An exposed β-strand beside a greasy patch of helix poses a double chemical problem: a binder must meet the strand's backbone with hydrogen bonds while fitting side chains against the nonpolar surface next door. The target here, an acyltransferase from Bacillales, offers such a site.

Target sequence: MNFKNLLDITLGPRRIFHVTECSICGFEETYYKEPETMEFIGRACANCHSIQRFNFNKSKKDFKD

Starting minibinder, 81 residues: SMFIEQIRKLDDRYMAKLAVENEKEAKKIAKLLEKKIIKKLRKKYRASIEMKKENDTIKIYIDNPKAFMELLRYVKRLMNQ

Predicted complex (target, then binder):
């Protein structure tokens, strides 16, 4: 399983802004921003294969339909 | 009308959580996924696939990584329609 593909599918265009210790496995957990808006969009740990997309209760414009 | 909110690898399975615009759409998408892709993946990979719809979210658990990736690609195509 290619973790980059998972990131592309879940977060899309992204820029690393912070790296910390993953609370689950102790490896690196990376936090991302959207490059154009600079909003926090998610975090991921490649060792855990965990990705979380942040939803800050934006308008329905955040849903693509 | 939806996006992939979370992906996790559990001890025995992979989980994808889909956020949908509302419960009515989540019900439609859950039925679509079951009919168009999940039944196929169960046969193709002999995969154990469980889907749980909770209000406006859909959680899908799959024990096969290839089936999981194929599901995600299908979902991504739906997101782009």
């Amino acid at each position: 399983m290619n973790f980059k593909n998972l990131l592309d599918i879940t977060l899309g265009p992204r820029r690393i802004f912070h790296v910390t210790e993953c609370s689950i496995c102790g490896f690196e957990e990376t936090y991302y921003k959207e490059p154009e808006t600079m909003e926090f969009i998610g975090r991921a740990c490649a060792n855990c294969h965990s990705i979380q997309r942040f939803n800050f209760n934006k308008s329905k414009k955040d849903f693509k339909d | 009308s939806m996006f992939i909110e979370q992906i996790r690898k559990l001890d025995d399975r992979y989980m994808a959580k889909l956020a949908v615009e509302n419960e009515k759409e989540a019900k439609k998408i859950a039925k679509l996924l079951e009919k168009k892709i999940i039944k196929k993946l169960r046969k193709k990979y002999r995969a154990s696939i469980e889907m749980k719809k909770e209000n406006d979210t859909i959680k899908i658990y799959i024990d096969n990584p290839k089936a999981f990736m194929e599901l995600l690609r299908y979902v991504k195509r739906l997101m782009n329609q």

At the outset, Glu5, Ile7 and Lys9 in the binder's first strand pair with the backbone of target Arg53, Ile51 and His49, and the binder's second helix lies against target Met1, Leu6 and Ile9. All structures and binding effects are computed, not measured, and may be mistaken. Each mutant is made from the best design so far, and changes always refer to the binder.

Problem: In the first strand, Gln6 hydrogen-bonds to target Gln52 and Ile7 pairs with target Ile51, while loop residue Val20 has no steady contact. What does Q6V/I7P/V20I do?

Solution: The predicted effect is negative, and the mutant is dropped. No reliable pose emerges. Proline lacks the amide hydrogen used in strand pairing, so I7P is a plausible cause, though it is not tested alone.

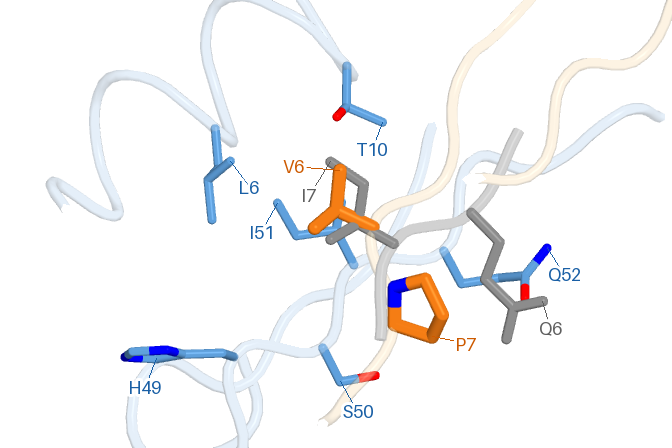
Q6V/I7P laid onto the earlier pose, with old side chains gray, new ones orange, and target residues, including Ile51 and Gln52, blue. Only one of the repeated predictions is pictured each time, with dashes for its possible hydrogen bonds; the text goes by what most predictions agree on, which may be fewer bonds.

Problem: Strand residue Phe3 rests on target Arg53 and Asn55. In the binder's second helix, Leu72 touches target Ile9 and Asn80 has no lasting partner. How does F3Y/L72I/N80D fare?

Solution: It is a predicted gain, and all three changes are carried forward. Tyr3 hydrogen-bonds to target Asn55 and touches target Arg53, Asp62 and Phe63. Ile72 reaches target Leu6 as well as Ile9, and Asp80 makes a backbone hydrogen bond with target Lys64. Both the polar bonds and the wider packing may contribute.

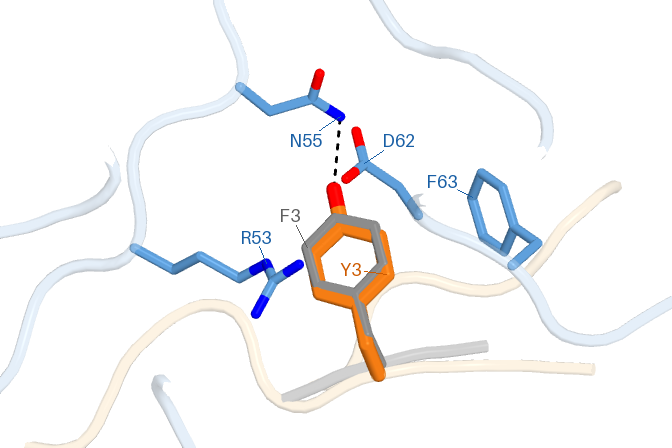
F3Y with target Arg53, Asn55, Asp62 and Phe63.

Problem: Tyr3 now bonds to target Asn55, Ile7 sits against target Leu6 and Ile51, and Ala19 in the second strand grazes target Phe63. What follows from Y3F/I7S/A19P?

Solution: A large predicted loss, with no dependable pose. Serine may be too small and polar for its surroundings, and proline may disrupt the binder's own sheet.

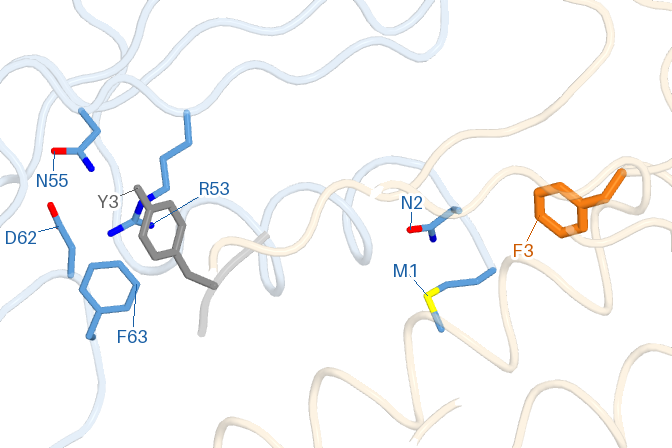
Y3F laid onto the earlier pose, near target Arg53, Asn55 and Phe63.

Problem: Glu5 meets target Arg53 through backbone pairing. What happens when E5Q removes its charge?

Solution: The change is predicted to be tolerated, but is not kept. Gln5 pairs in the same way, suggesting that the negative charge adds little.

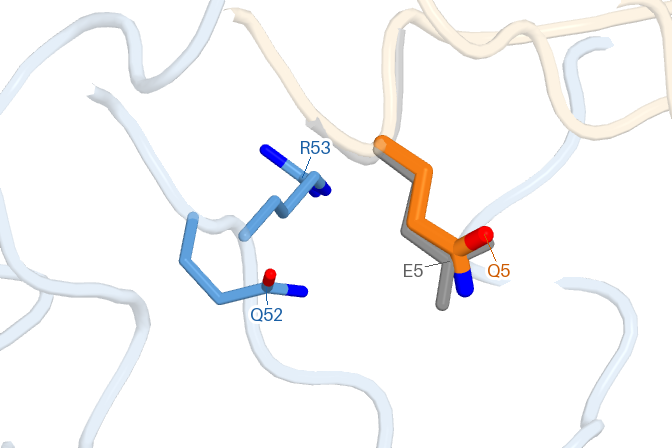
E5Q with target Gln52 and Arg53.

Problem: Tyr3 bonds to target Asn55, Lys9 pairs with target His49, and helix residue Met79 brushes target Ile9 and Lys64. The binder's own Asn55, in a loop, has no steady contact. What does Y3F/K9N/N55G/M79R do?

Solution: The modelled interaction gets weaker. Phe3 lacks the bond to target Asn55, and Asn9 touches target His49 without pairing. Arg79 bonds to the backbone of target Asp62 but brings positive charge near target Arg53. Lost hydrogen bonds and repulsion could both count.

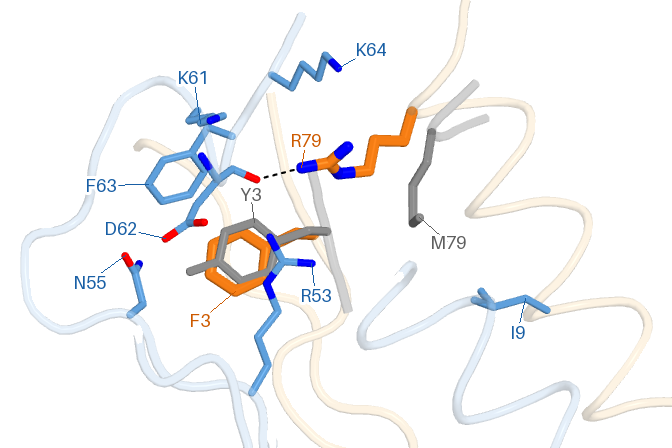
Y3F and M79R with target Arg53, Asn55 and Asp62.

Problem: Tyr3 touches target Arg53, Asp62 and Phe63 besides bonding to target Asn55. What does Y3F do alone?

Solution: The predicted effect is neutral, and tyrosine stays. The bond goes but the ring keeps its packing, which seems sufficient in this pose.

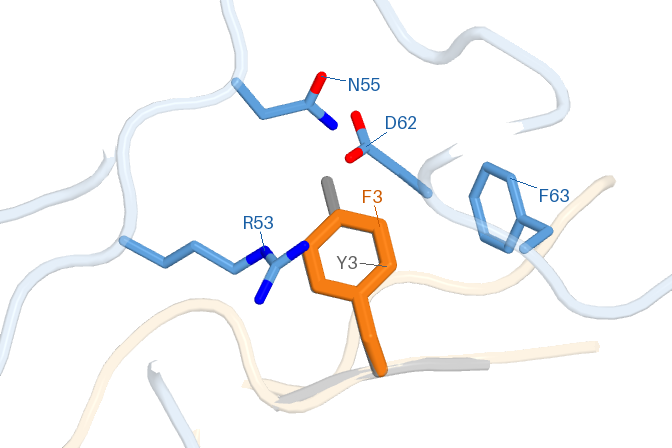
Y3F with target Arg53, Asn55, Asp62 and Phe63.

Problem: E5L puts a nonpolar side chain on the strand residue paired with target Arg53. How does it compare?

Solution: It is predicted to be advantageous and is kept. The pairing persists while the pose shifts. Tyr3 gives up its earlier bond to target Asn55 and its contact with target Phe63, instead pairing backbones with that asparagine and bonding to target Arg53. Met2 gains target Phe56, and Ile4 leaves target Thr10. Since glutamine made no difference, charge removal is an unlikely explanation; leucine may help the strand settle into longer pairing.

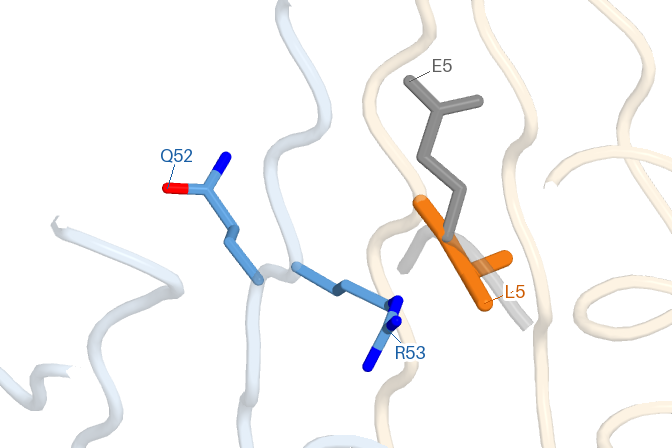
E5L with target Gln52 and Arg53.

Problem: Leu5 pairs with target Arg53, and Gln6 bonds to target Ser50 and touches target Gln52. Binder helix residues Glu25 and Leu78 have no steady contacts. What comes of L5M/Q6E/E25K/L78M?

Solution: This mutant is expected to be a weaker binder, even though Met5 leans on target Arg53 and Met78 on target Phe63. Glu6 loses the bond to target Ser50, one possible cause among several simultaneous changes.

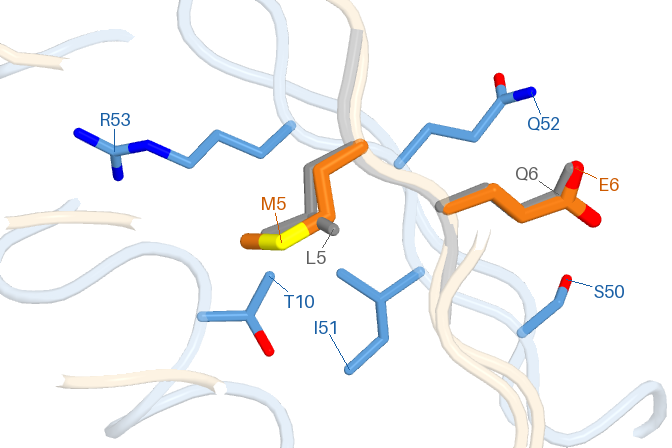
L5M/Q6E with target Ser50, Gln52 and Arg53.

Problem: Gln6 bonds to target Ser50. In the second helix, Arg73 lies on target Ile9 and Met79 now has no regular partner. What about Q6N/R73I/M79F?

Solution: It is predicted to be strongly damaging. Asn6 bonds to target Gln52 instead, Ile73 loses contact, and Phe79 only skims target Asn55. Reduced cover of target Ile9 may matter, but contacts also appear elsewhere, and the size of the loss is unexplained.

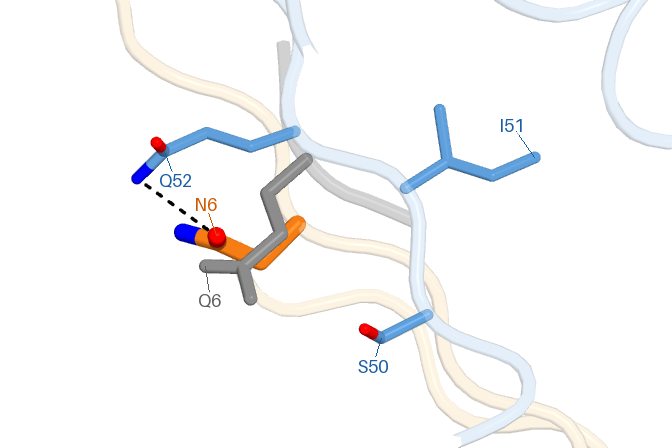
Q6N with target Ser50, Ile51 and Gln52.

Problem: Lys36, in the binder's first helix, makes no steady target contact. Does K36I matter?

Solution: The modelled interaction is about the same, probably because isoleucine does not engage the target either. Lysine remains.

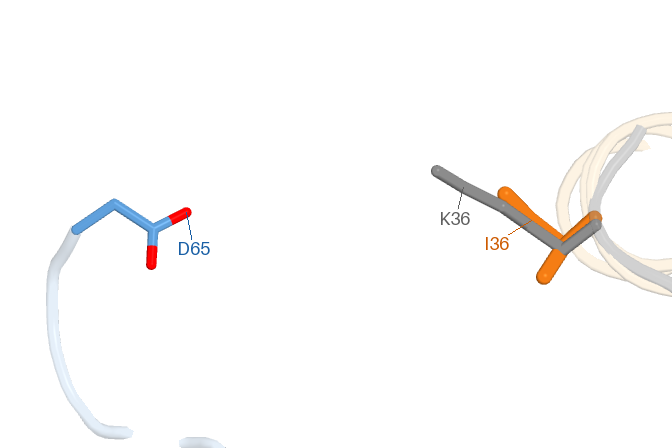
K36I with target Asp65.

Problem: Strand residue Ile4 rests against target Phe54. What happens when I4V shortens it?

Solution: The change is predicted to be tolerated, though not adopted. Valine still meets target Phe54, so the extra carbon appears dispensable.

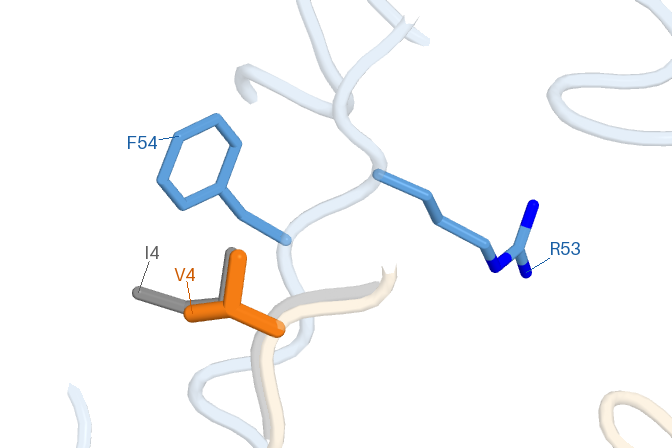
I4V with target Arg53 and Phe54.

Problem: Ile29, in the binder's first helix, has no lasting target partner. What does I29L do?

Solution: There is no clear predicted gain or loss, and isoleucine stays. Leu29 also makes no steady contact. Elsewhere, contacts gained by binder Met69 and Met79 may offset those lost by binder Met2 and Tyr3.

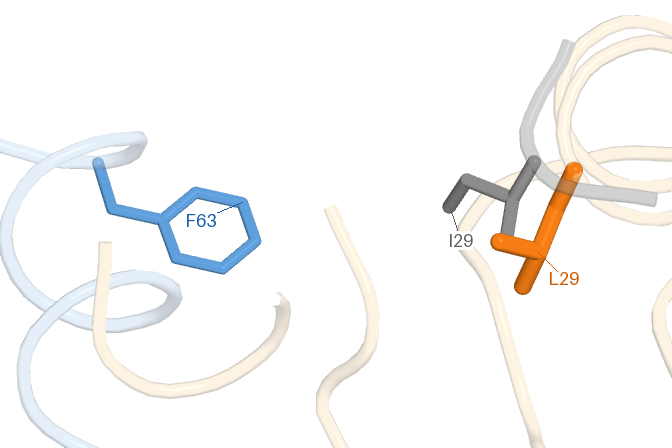
I29L with target Phe63.

Problem: Ile7 pairs with target Ile51 and presses on target Leu6 and Ile51. How does trimming it with I7V turn out?

Solution: The predicted effect is positive, and this becomes the best design so far. Val7 keeps the pairing and now touches target Thr10, while binder Tyr14 reaches target Leu6 and bonds to the backbone of target Met1. The smaller side chain may let neighbouring surfaces fit more closely.

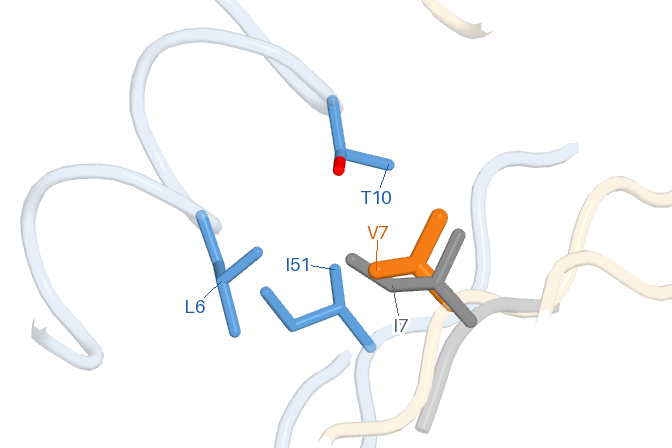
I7V with target Leu6, Thr10 and Ile51.

Problem: Tyr3 now bonds to target Arg53, pairs with target Asn55 and lies against both. What does Y3F do in this setting?

Solution: It brings a predicted loss. Phe3 retains only the backbone pairing, and binder Met2 parts from target Phe56 and Asn57. The same change was neutral earlier, so the hydroxyl seems to matter in the shifted pose, where it may anchor the end of the strand.

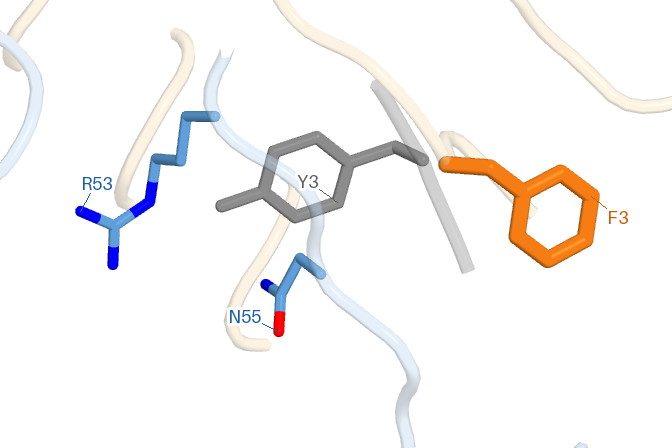
Y3F with target Arg53 and Asn55.

Problem: Gln6 bonds to target Ser50, which strand residue Arg8 also touches. Arg73 lies on target Ile9, and Lys36 has no steady contact. What is the effect of Q6T/R8Q/K36E/R73Y?

Solution: The modelled interaction gets stronger, and all four changes are kept. Thr6 bonds to target Gln52, Gln8 still touches target Ser50, and Glu36 stays unengaged. Tyr73 covers target Ile9, joined by binder Met69, which leaves target Met1. Threonine's preference for strands and tyrosine's broad ring may help, but no change is isolated.

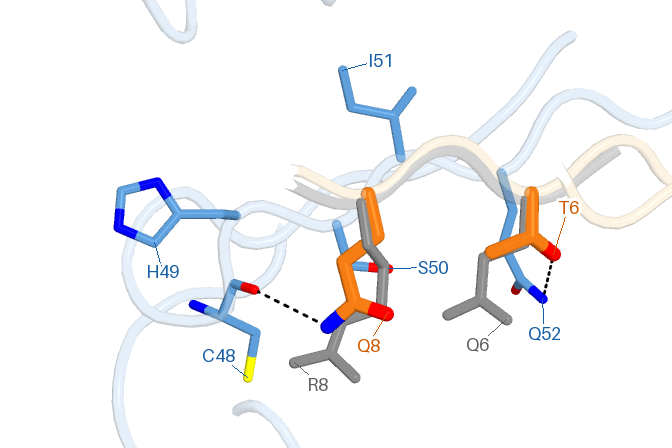
Q6T/R8Q with target Ser50, Ile51 and Gln52.

Problem: Val7 touches target Thr10 and pairs with target Ile51, while binder Ile72 and Tyr73 share target Ile9. How does V7M/I72F/Y73L fare?

Solution: It is expected to be a much weaker binder and is discarded. No trustworthy pose is available to explain why, though larger side chains at binder positions 7 and 72 could crowd the target helix.

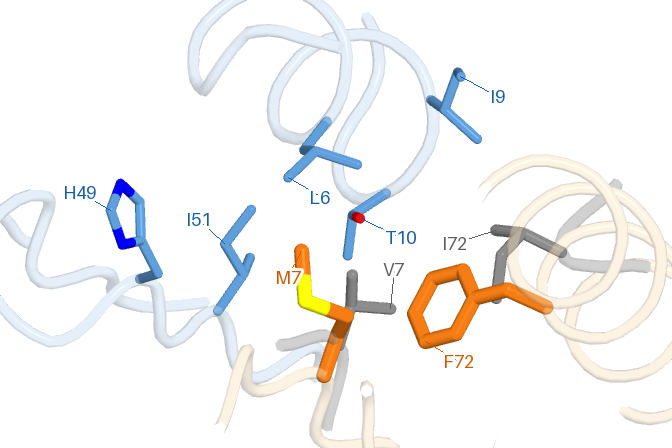
V7M/I72F laid onto the earlier pose, near target Leu6, Ile9, Thr10 and Ile51.

The best design overall carries F3Y/E5L/Q6T/I7V/R8Q/K36E/L72I/R73Y/N80D. It shows a large predicted gain over the start, with a confidently modelled interface.

Final sequence: SMYILTVQKLDDRYMAKLAVENEKEAKKIAKLLEKEIIKKLRKKYRASIEMKKENDTIKIYIDNPKAFMELIYYVKRLMDQ

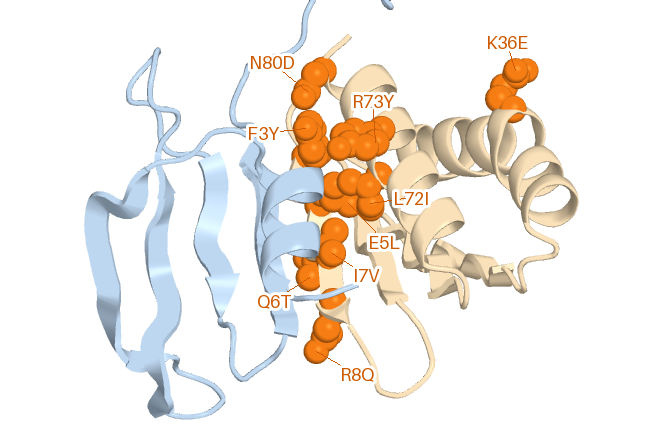
The final complex, with the target pale blue, the binder pale orange and side chains that differ from the start as orange spheres.

For this target, the predictions favor a binder strand whose positions 2, 3, 5, 7 and 9 pair with target Asn57, Asn55, Arg53, Ile51 and His49. Single changes support tyrosine at position 3, once it can bond to target Arg53, along with leucine at 5 and compact valine at 7. Either isoleucine or valine at 4 suits target Phe54. Threonine at 6 offers target Gln52 a hydrogen bond, though its evidence comes from a combined mutant.

The favored design also covers target Met1 and Leu6 with binder Tyr14, and target Ile9 with the nonpolar surfaces of binder Met69, Ile72 and Tyr73, while binder Asp80 forms a salt bridge with target Arg53. Judging from combined mutants, the predictions argue against proline in the strands, serine at position 7, added bulk at 7 and 72, and extra positive charge near target Arg53.